Researcher: The target is a sigma 54 modulation protein, or S30EA ribosomal protein, from Planctomycetota. The site lies mostly on its strands, and the binder is a nanobody.

Target: MDWQIRGLNISLSKPLKKHTESKLIAPLRKFKNAVNKVVIRFQDADLANHHSEVSAKALVILSNGRVIEIEQTNRNYYDAINQLADRIKLNVSKNLNKQRDKQRRASTRRVGNLFKRRSSN

Starting nanobody: QVQLQESGGGLVQPGGSLRLSCAASGSIIRPYDIGWYRQPPGKQREWVATIFRVGLMAYADSVKGRFAISRDNAKNTVYLQMNDLKPEDTAVYYCNAQKGSIDSWGQGTQVTVSS

In silico complex, binder last:
């Protein structure tokens, strides 16, 4: 699993980088067969009413080529990362369960033609 | 709707190189994530590489260091440079364009790596 942590318009401090690695990257290693690359970008958020807010954006590239994009804002980067980590784990788990269900249905159906279900749950 | 046409497939010896092209029509490719996928004989289709609309590139582990994806917006084309080809790279290669709910596929080009 490749990963990259960057500040877009900020200097990335060593404590913030270490926190991101421990809180967000390390837990995702359990999904290393499903997650190809993780890119985290930090920036000061440019919001009309929230000039002191910050943003953490994740791009999670899965081994099947699909991507999960999540952006989390907060008043500080540590809280943004904590919330982002929880959302990423949930979204990765949902995507993996969806892929397993799709594979089971394709296996069981023994479809030799184009009758794939368009509306699956 | 965007339409995709792959080209550049063929027969090559192990260690050889090929350059695949994915030419798009009906829409410009700049706002799309463009991916290459392959289907080896008797196997399910697998992801190879993607170039995202923001310029980030990602590769499957089996092709890292050997394959390079690139995009030429002026020619409305994405390329897959394949170097140091191995017999296990033998597959039909498909180009895919994704934007929102749009998910478009080309018809594929055969790549065969054989001594």
């Amino acid at each position: 699993m490749d990963w990259q942590i960057r500040g877009l318009n900020i200097s990335l401090s060593k404590p913030l980088k270490k926190h991101t690695e421990s809180k967000l990257i390390a837990p995702l290693r359990k999904f290393k067969n499903a997650v190809n690359k993780v890119v985290i970008r930090f920036q000061d958020a440019d919001l009309a009413n929230h000039h002191s807010e910050v943003s953490a954006k994740a791009l999670v590239i899965l081994s099947n080529g699909r991507v999960i994009e999540i952006e989390q804002t907060n008043r500080n980067y540590y809280d943004a990362i904590n919330q982002l980590a929880d959302r990423i784990k949930l979204n990765v788990s949902k995507n993996l369960n969806k892929q397993r269900d799709k594979q089971r249905r394709a296996s069981t159906r023994r479809v030799g033609n184009l009758f794939k279900r368009r509306s699956s749950n | 709707q965007v339409q995709l046409q792959e080209s550049g497939g063929g027969l090559v010896q192990p260690g050889g190189s090929l350059r695949l092209s994915c030419a798009a029509s009906g829409s410009i490719i700049r706002p799309y994530d463009i991916g290459w996928y392959r289907q080896p004989p008797g196997k399910q289709r697998e992801w190879v590489a993607t170039i995202f609309r923001v310029g980030l590139m990602a590769y499957a582990d089996s092709v890292k260091g050997r394959f390079a994806i690139s995009r030429d917006n002026a020619k409305n084309t994405v390329y897959l440079q394949m170097n140091d080809l191995k017999p296990e790279d033998t597959a039909v290669y498909y180009c895919n364009a994704q934007k929102g709910s749009i998910d478009s596929w080309g018809q594929g080009t055969q790549v065969t790596v054989s001594s």

How do they meet?

Modeller: Every structure and effect on binding here comes from computation, not experiment. Numbering runs sequentially along each chain, with no antibody scheme. The nanobody's framework Trp47 rests against target Asn36, Ile61, Asn64 and Gly65. In its CDR2 loop, Phe52 covers target Ile61 and Val67, Leu56 meets Val39, Ala58 meets Ile61, and Tyr59 makes a backbone hydrogen bond to Asn36. Framework Lys64 forms a salt bridge with target Asp2.

Researcher: Does leucine in place of Thr50 give the target a stronger partner?

Modeller: No, a much weaker one is predicted. This CDR2 threonine has no steady target contact, yet with leucine the nanobody finds no reliable pose. The larger side chain may not fit the existing arrangement.

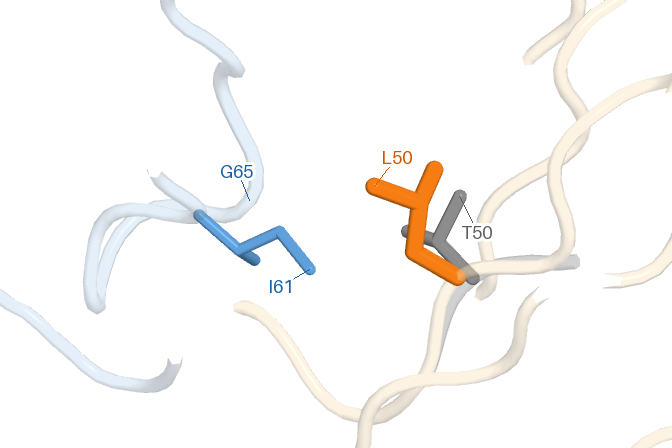
Leucine (orange) in place of Thr50 (gray), overlaid on the earlier pose, with target Ile61 and Gly65 in blue. Here and below, any dashes link polar atoms that lie close in one sampled model; the text goes by what most predictions agree on, which may be fewer bonds.

Researcher: Is binding impaired by asparagine in place of Tyr59?

Modeller: No, it's predicted to be preserved. Tyrosine's backbone hydrogen bond to target Asn36 gives way to a glancing contact, which suggests that bond is dispensable. Without a gain, the mutation isn't kept.

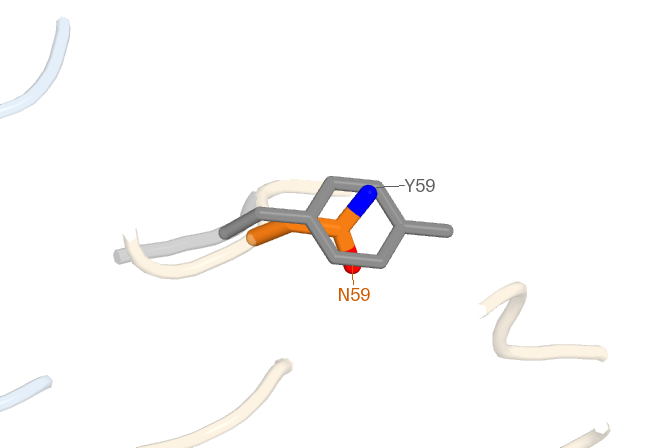
Asparagine in place of Tyr59, with no target residue near enough to show.

Researcher: Tell me whether phenylalanine in place of Leu56, with glutamine in place of Tyr59, affects binding.

Modeller: It seems to: predicted binding weakens sharply. The old residues touch target Val39 and Asn36, whereas the variant can't be placed with confidence. A rigid ring at 56 could crowd the strands, but this step doesn't separate the mutations.

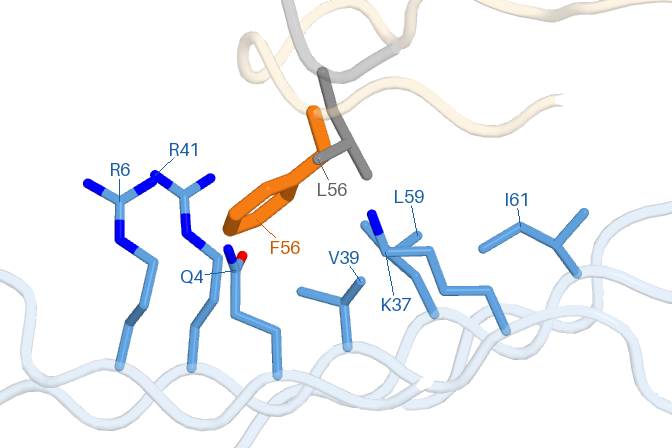
Phenylalanine in place of Leu56, with target residues including Lys37, Val39 and Leu59.

Researcher: Up, down or flat: what about leucine in place of Phe52, with histidine in place of Tyr59?

Modeller: Up, by prediction. Leucine keeps phenylalanine's hydrophobic contact with target Ile61 and Val67, and histidine keeps the backbone bond to Asn36. Those unchanged contacts don't explain the gain, and neither mutation can be credited alone. Both carry forward in the best design so far.

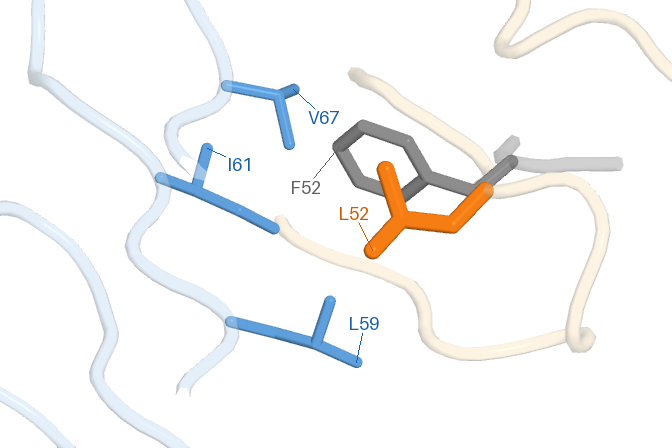
Leucine in place of Phe52, with target Leu59, Ile61 and Val67.

Researcher: Would tyrosine in place of Gln98 hurt how this new design sticks?

Modeller: No, it's expected to have no real effect. Neither residue at this CDR3 position holds a steady contact with the target, and glutamine stays.

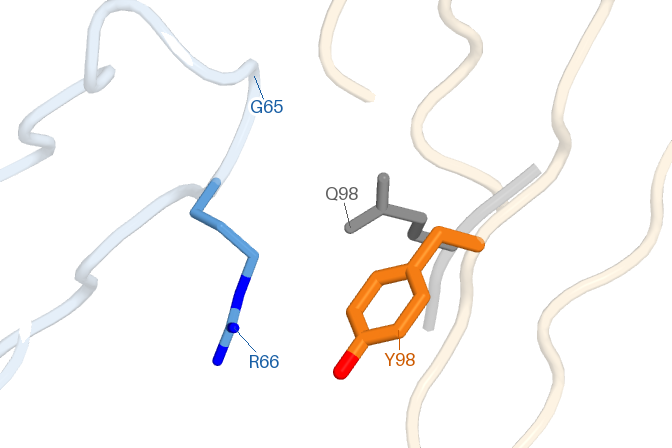
Tyrosine in place of Gln98, with target Gly65 and Arg66.

Researcher: With serine in place of Arg53 and arginine in place of Leu56, is affinity gained or lost?

Modeller: A great deal of predicted affinity is lost. In the best design so far, CDR2's Arg53 forms a salt bridge with target Glu69, and Leu56 lies against target Lys37, Val39 and Leu59. The variant has no dependable pose. Serine can't supply that charge pair, and arginine at 56 would bring bulk and positive charge near Lys37; either could be responsible.

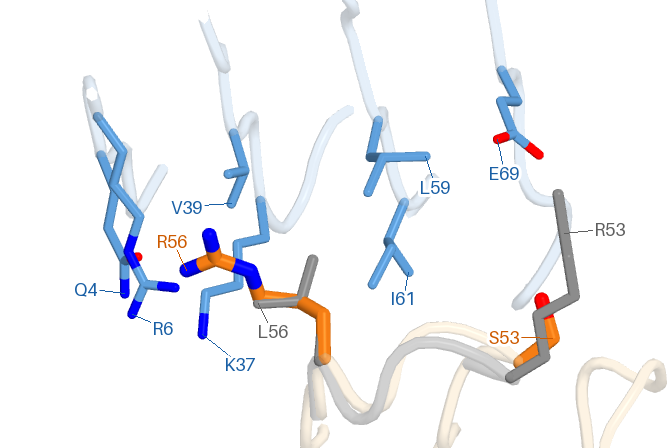
Serine in place of Arg53 and arginine in place of Leu56, overlaid on the earlier pose, with target residues including Lys37, Val39 and Glu69.

Researcher: Does leucine in place of Ala58, with glutamine in place of Asp103, make a stronger partner?

Modeller: No, a far weaker one, as modelled. Ala58 sits against target Lys37 and Ile61, while Asp103 in CDR3 makes no lasting contact. No convincing pose survives. Crowding at 58 is plausible, though this step can't isolate it.

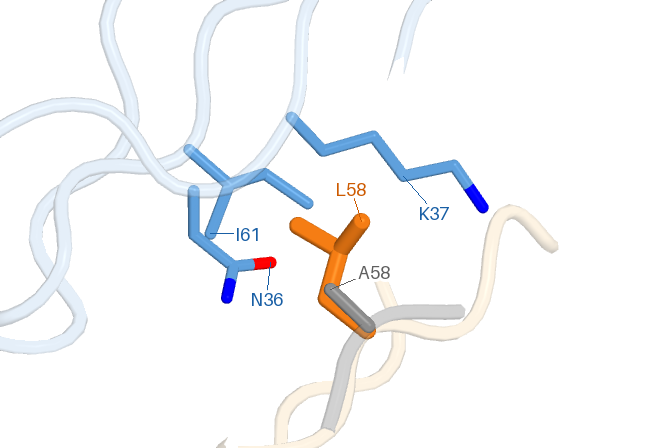
Leucine in place of Ala58, overlaid on the earlier pose, with target Asn36, Lys37 and Ile61.

Researcher: Does aspartate in place of Gln98 impair binding?

Modeller: Yes, predicted binding is badly impaired. Neither residue steadily touches the target, but the pose shifts and the nanobody's Arg53 loses its salt bridge to target Glu69. The shorter, negatively charged side chain seems to act indirectly, by a route the contacts don't reveal.

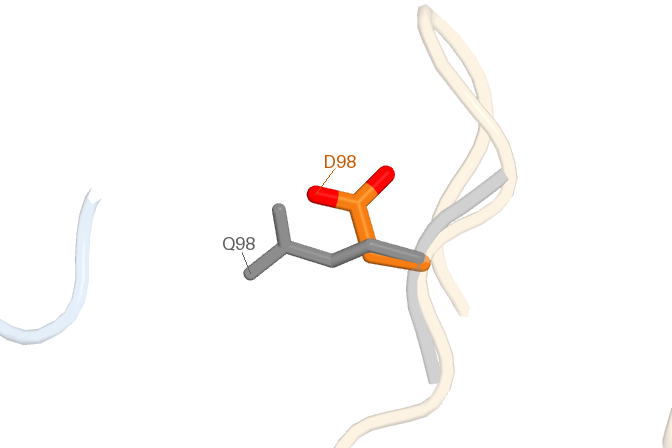
Aspartate in place of Gln98, with the earlier nanobody overlaid on the new pose.

Researcher: Does lysine in place of Met57 affect binding?

Modeller: It doesn't appear to in the prediction. This CDR2 position hydrogen-bonds to target Lys37 through its backbone, which lysine does equally well. Methionine stays.

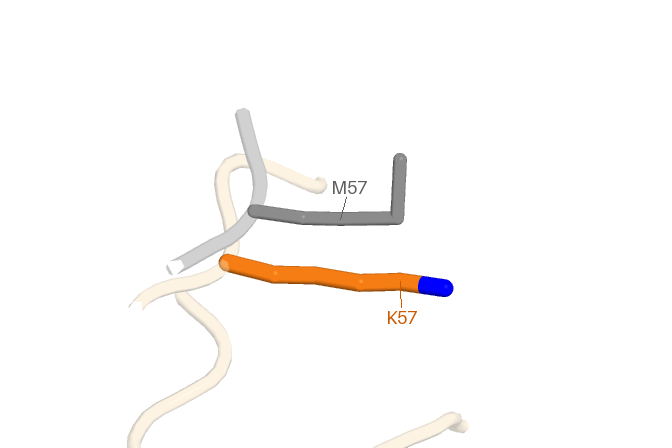
Lysine in place of Met57, with no target residue near enough to show.

Researcher: And alanine in place of Met57: up, down or flat?

Modeller: Flat, as computed. The backbone bond to target Lys37 survives the loss of most of the side chain. Elsewhere, the nanobody's Tyr37 and Gln98 gain hydrogen bonds to the backbone of target Gly65, and Tyr37 also rests against it. These bring no net benefit, so the mutation is dropped.

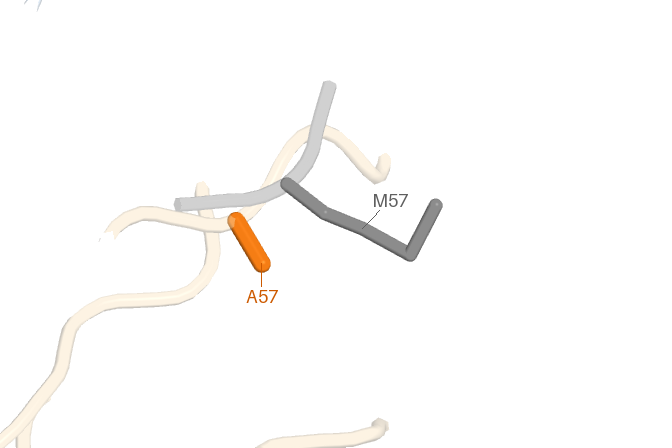
Alanine in place of Met57, with no target residue near enough to show.

Researcher: Would isoleucine in place of Leu52 hurt?

Modeller: No, little change is predicted. Leucine touches target Ile61 and Val67; isoleucine touches Leu59 and Val67, and the nanobody's Asp33 now also meets Val67. This hydrophobic patch seems to accept either shape. Leucine stays.

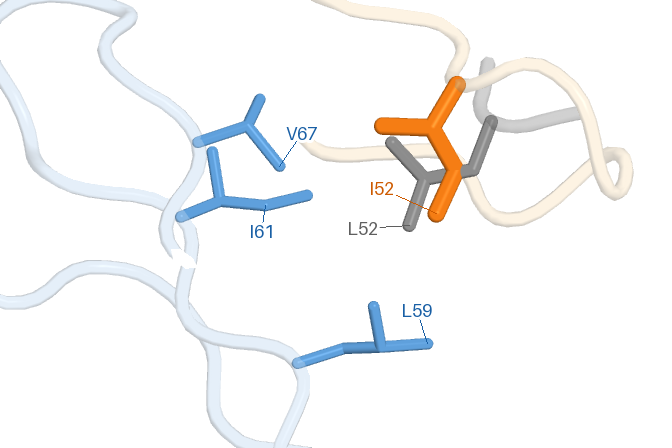
Isoleucine in place of Leu52, with target Leu59, Ile61 and Val67.

Researcher: Does arginine in place of Met57 gain or lose affinity?

Modeller: Neither; predicted affinity is conserved. The backbone bond to target Lys37 persists again, which probably explains why size and charge matter so little here. The best design so far is unchanged.

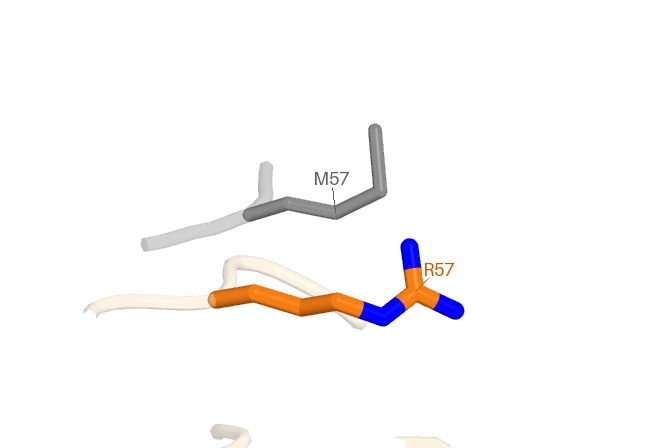
Arginine in place of Met57, with no target residue near enough to show.

Researcher: Is the nanobody a stronger partner with phenylalanine in place of Ala58?

Modeller: No, it's predicted to be much weaker. Alanine's methyl group tucks against target Lys37 and Ile61, and with phenylalanine no trustworthy pose emerges. This mutation comes alone, so it is better evidence that position 58 has little spare room.

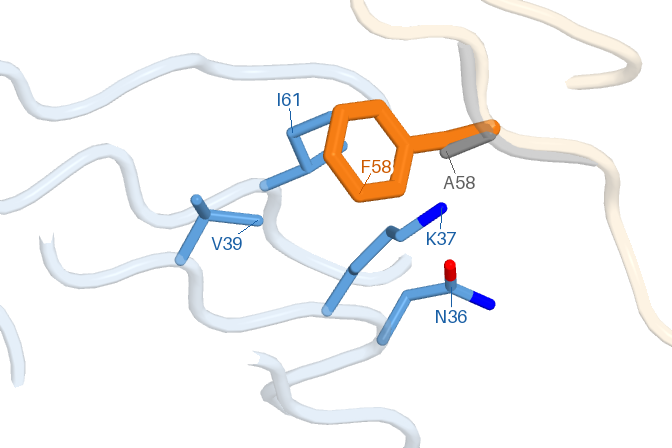
Phenylalanine in place of Ala58, overlaid on the earlier pose, with target Asn36, Lys37, Val39 and Ile61.

Researcher: Is binding impaired by leucine in place of Thr50 together with isoleucine in place of Val54?

Modeller: No, modelled binding is preserved, though the pose differs. Before, Thr50 grazes target Gly65 and Val67, and Val54, also in CDR2, grazes Leu59. Afterwards, Leu50 lies against target Ile61 and Ile54 brushes Asn36. Leucine's effect at 50 apparently depends on the surrounding sequence and pose. Neither mutation is kept.

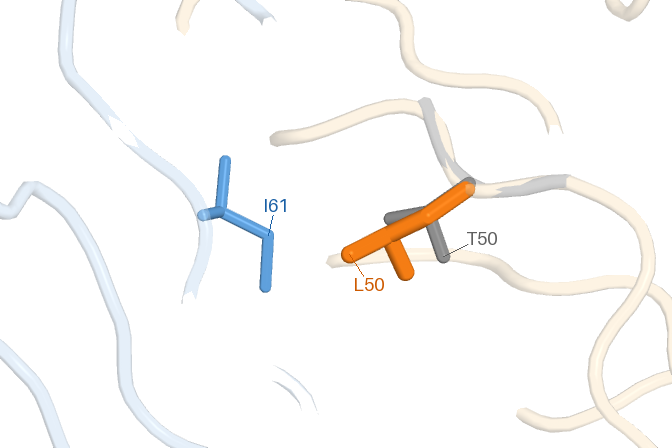
Leucine in place of Thr50, with target Ile61 and the earlier nanobody overlaid on the new pose.

Researcher: Tell me whether lysine in place of Val54, with tryptophan in place of Leu56, changes binding.

Modeller: It seems to: computed binding weakens greatly. Val54 only skims target Leu59, while Leu56 presses on Lys37, Val39 and Leu59; the variant has no settled placement. Every variant with a larger residue at 56 has fared badly, which suggests crowding, although each carries another mutation.

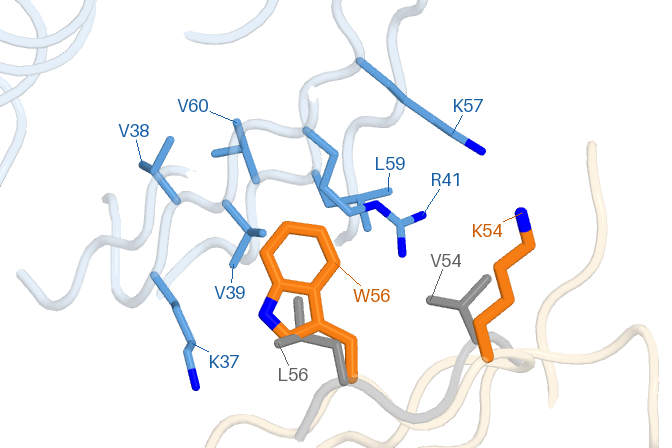
Lysine in place of Val54 and tryptophan in place of Leu56, overlaid on the earlier pose, with target residues including Val39, Arg41, Lys57 and Leu59.

Researcher: Up, down or flat for alanine in place of Leu56?

Modeller: Up, in the prediction. Alanine gives up leucine's packing and only brushes target Gln4 and Val39. Meanwhile, the nanobody's Asp33 settles against target Val67, and its Tyr37 meets Gly65 and hydrogen-bonds to that backbone. Less bulk may let the rest of the interface seat better. Ala56 joins the best design so far.

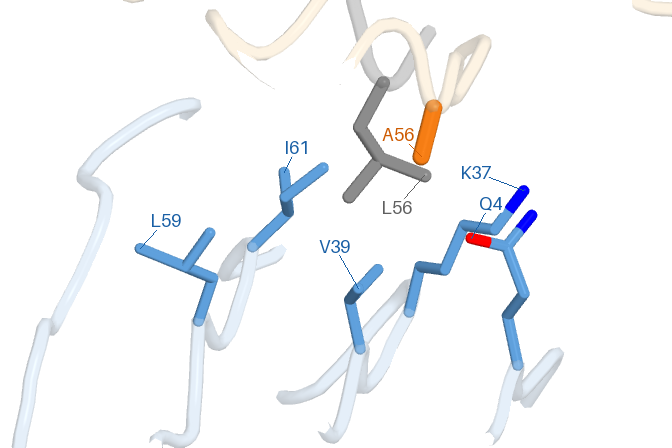
Alanine in place of Leu56, with target Gln4, Lys37, Val39, Leu59 and Ile61.

Researcher: Would histidine in place of Asp33 hurt how it sticks?

Modeller: No, it's predicted to help, actually. This CDR1 position keeps its contact with target Val67 and gains a hydrogen bond to Glu69. A hydrogen-bond donor plausibly suits that glutamate better than another acid does. The gain comes despite the nanobody's Val54 losing its packing against target Leu59, and its Arg53 nearing the like-charged target Lys57. His33 carries forward.

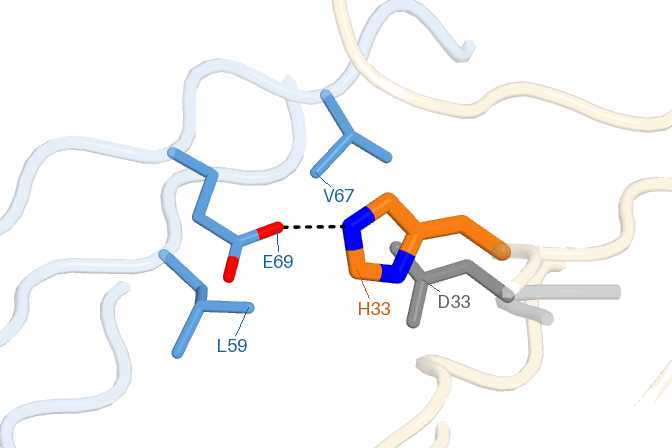
Histidine in place of Asp33, with target Leu59, Val67 and Glu69.

Researcher: Does tyrosine in place of His33 gain or lose affinity?

Modeller: It loses a lot of predicted affinity. Tyrosine retains the contacts with target Val67 and Glu69 and even reaches Leu59. However, the nanobody's Thr50 comes off target Ile61, its Leu52 comes off Val39, and its Gln98 loses a hydrogen bond to the Val67 backbone. The longer ring may wedge the surfaces apart. Histidine stays.

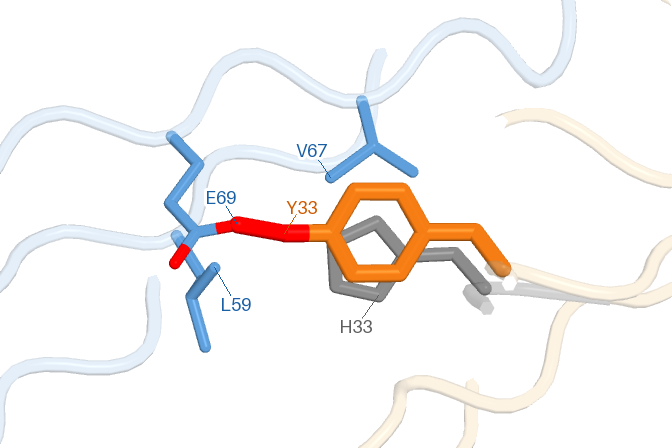
Tyrosine in place of His33, with target Leu59, Val67 and Glu69.

Researcher: Which design is best overall?

Modeller: The one carrying His33, Leu52, Ala56 and His59. It is predicted to bind far better than the start, with a confidently modelled interface.

Final nanobody: QVQLQESGGGLVQPGGSLRLSCAASGSIIRPYHIGWYRQPPGKQREWVATILRVGAMAHADSVKGRFAISRDNAKNTVYLQMNDLKPEDTAVYYCNAQKGSIDSWGQGTQVTVSS

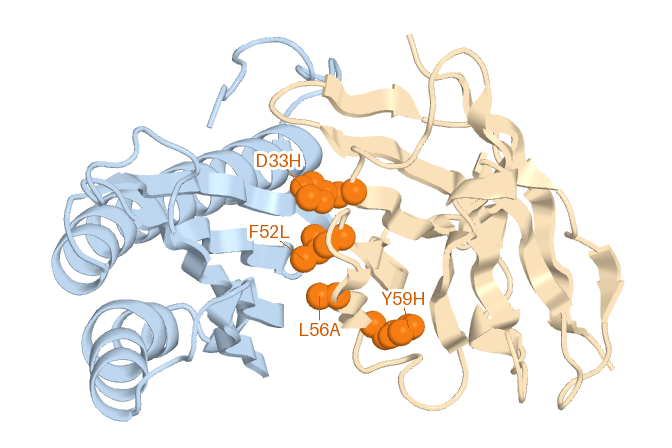
The final complex, with the target pale blue, the nanobody pale orange and the side chains that differ from the start as orange spheres.

Researcher: What does this target want from a binder?

Modeller: The predictions favor compact coverage of the target's hydrophobic Val39, Leu59, Ile61 and Val67. A medium aliphatic residue at nanobody position 52 suits that patch, supported by Trp47, Thr50 and a small Ala58 around target Ile61. Alanine is also favored at 56, where it touches little.

Around this core, they favor His33 and Arg53 as hydrogen-bond and charge partners for target Glu69. The nanobody's Tyr37 and Gln98 bond to the target backbone at Gly65, with Gln98 also reaching Val67. Position 57 holds target Lys37 through its backbone and tolerates varied side chains.

They disfavor bulk at nanobody position 58 and probably 56, tyrosine at 33 and aspartate at 98. A side chain that touches more of this target can still lower predicted affinity, apparently by costing its neighbours their fit.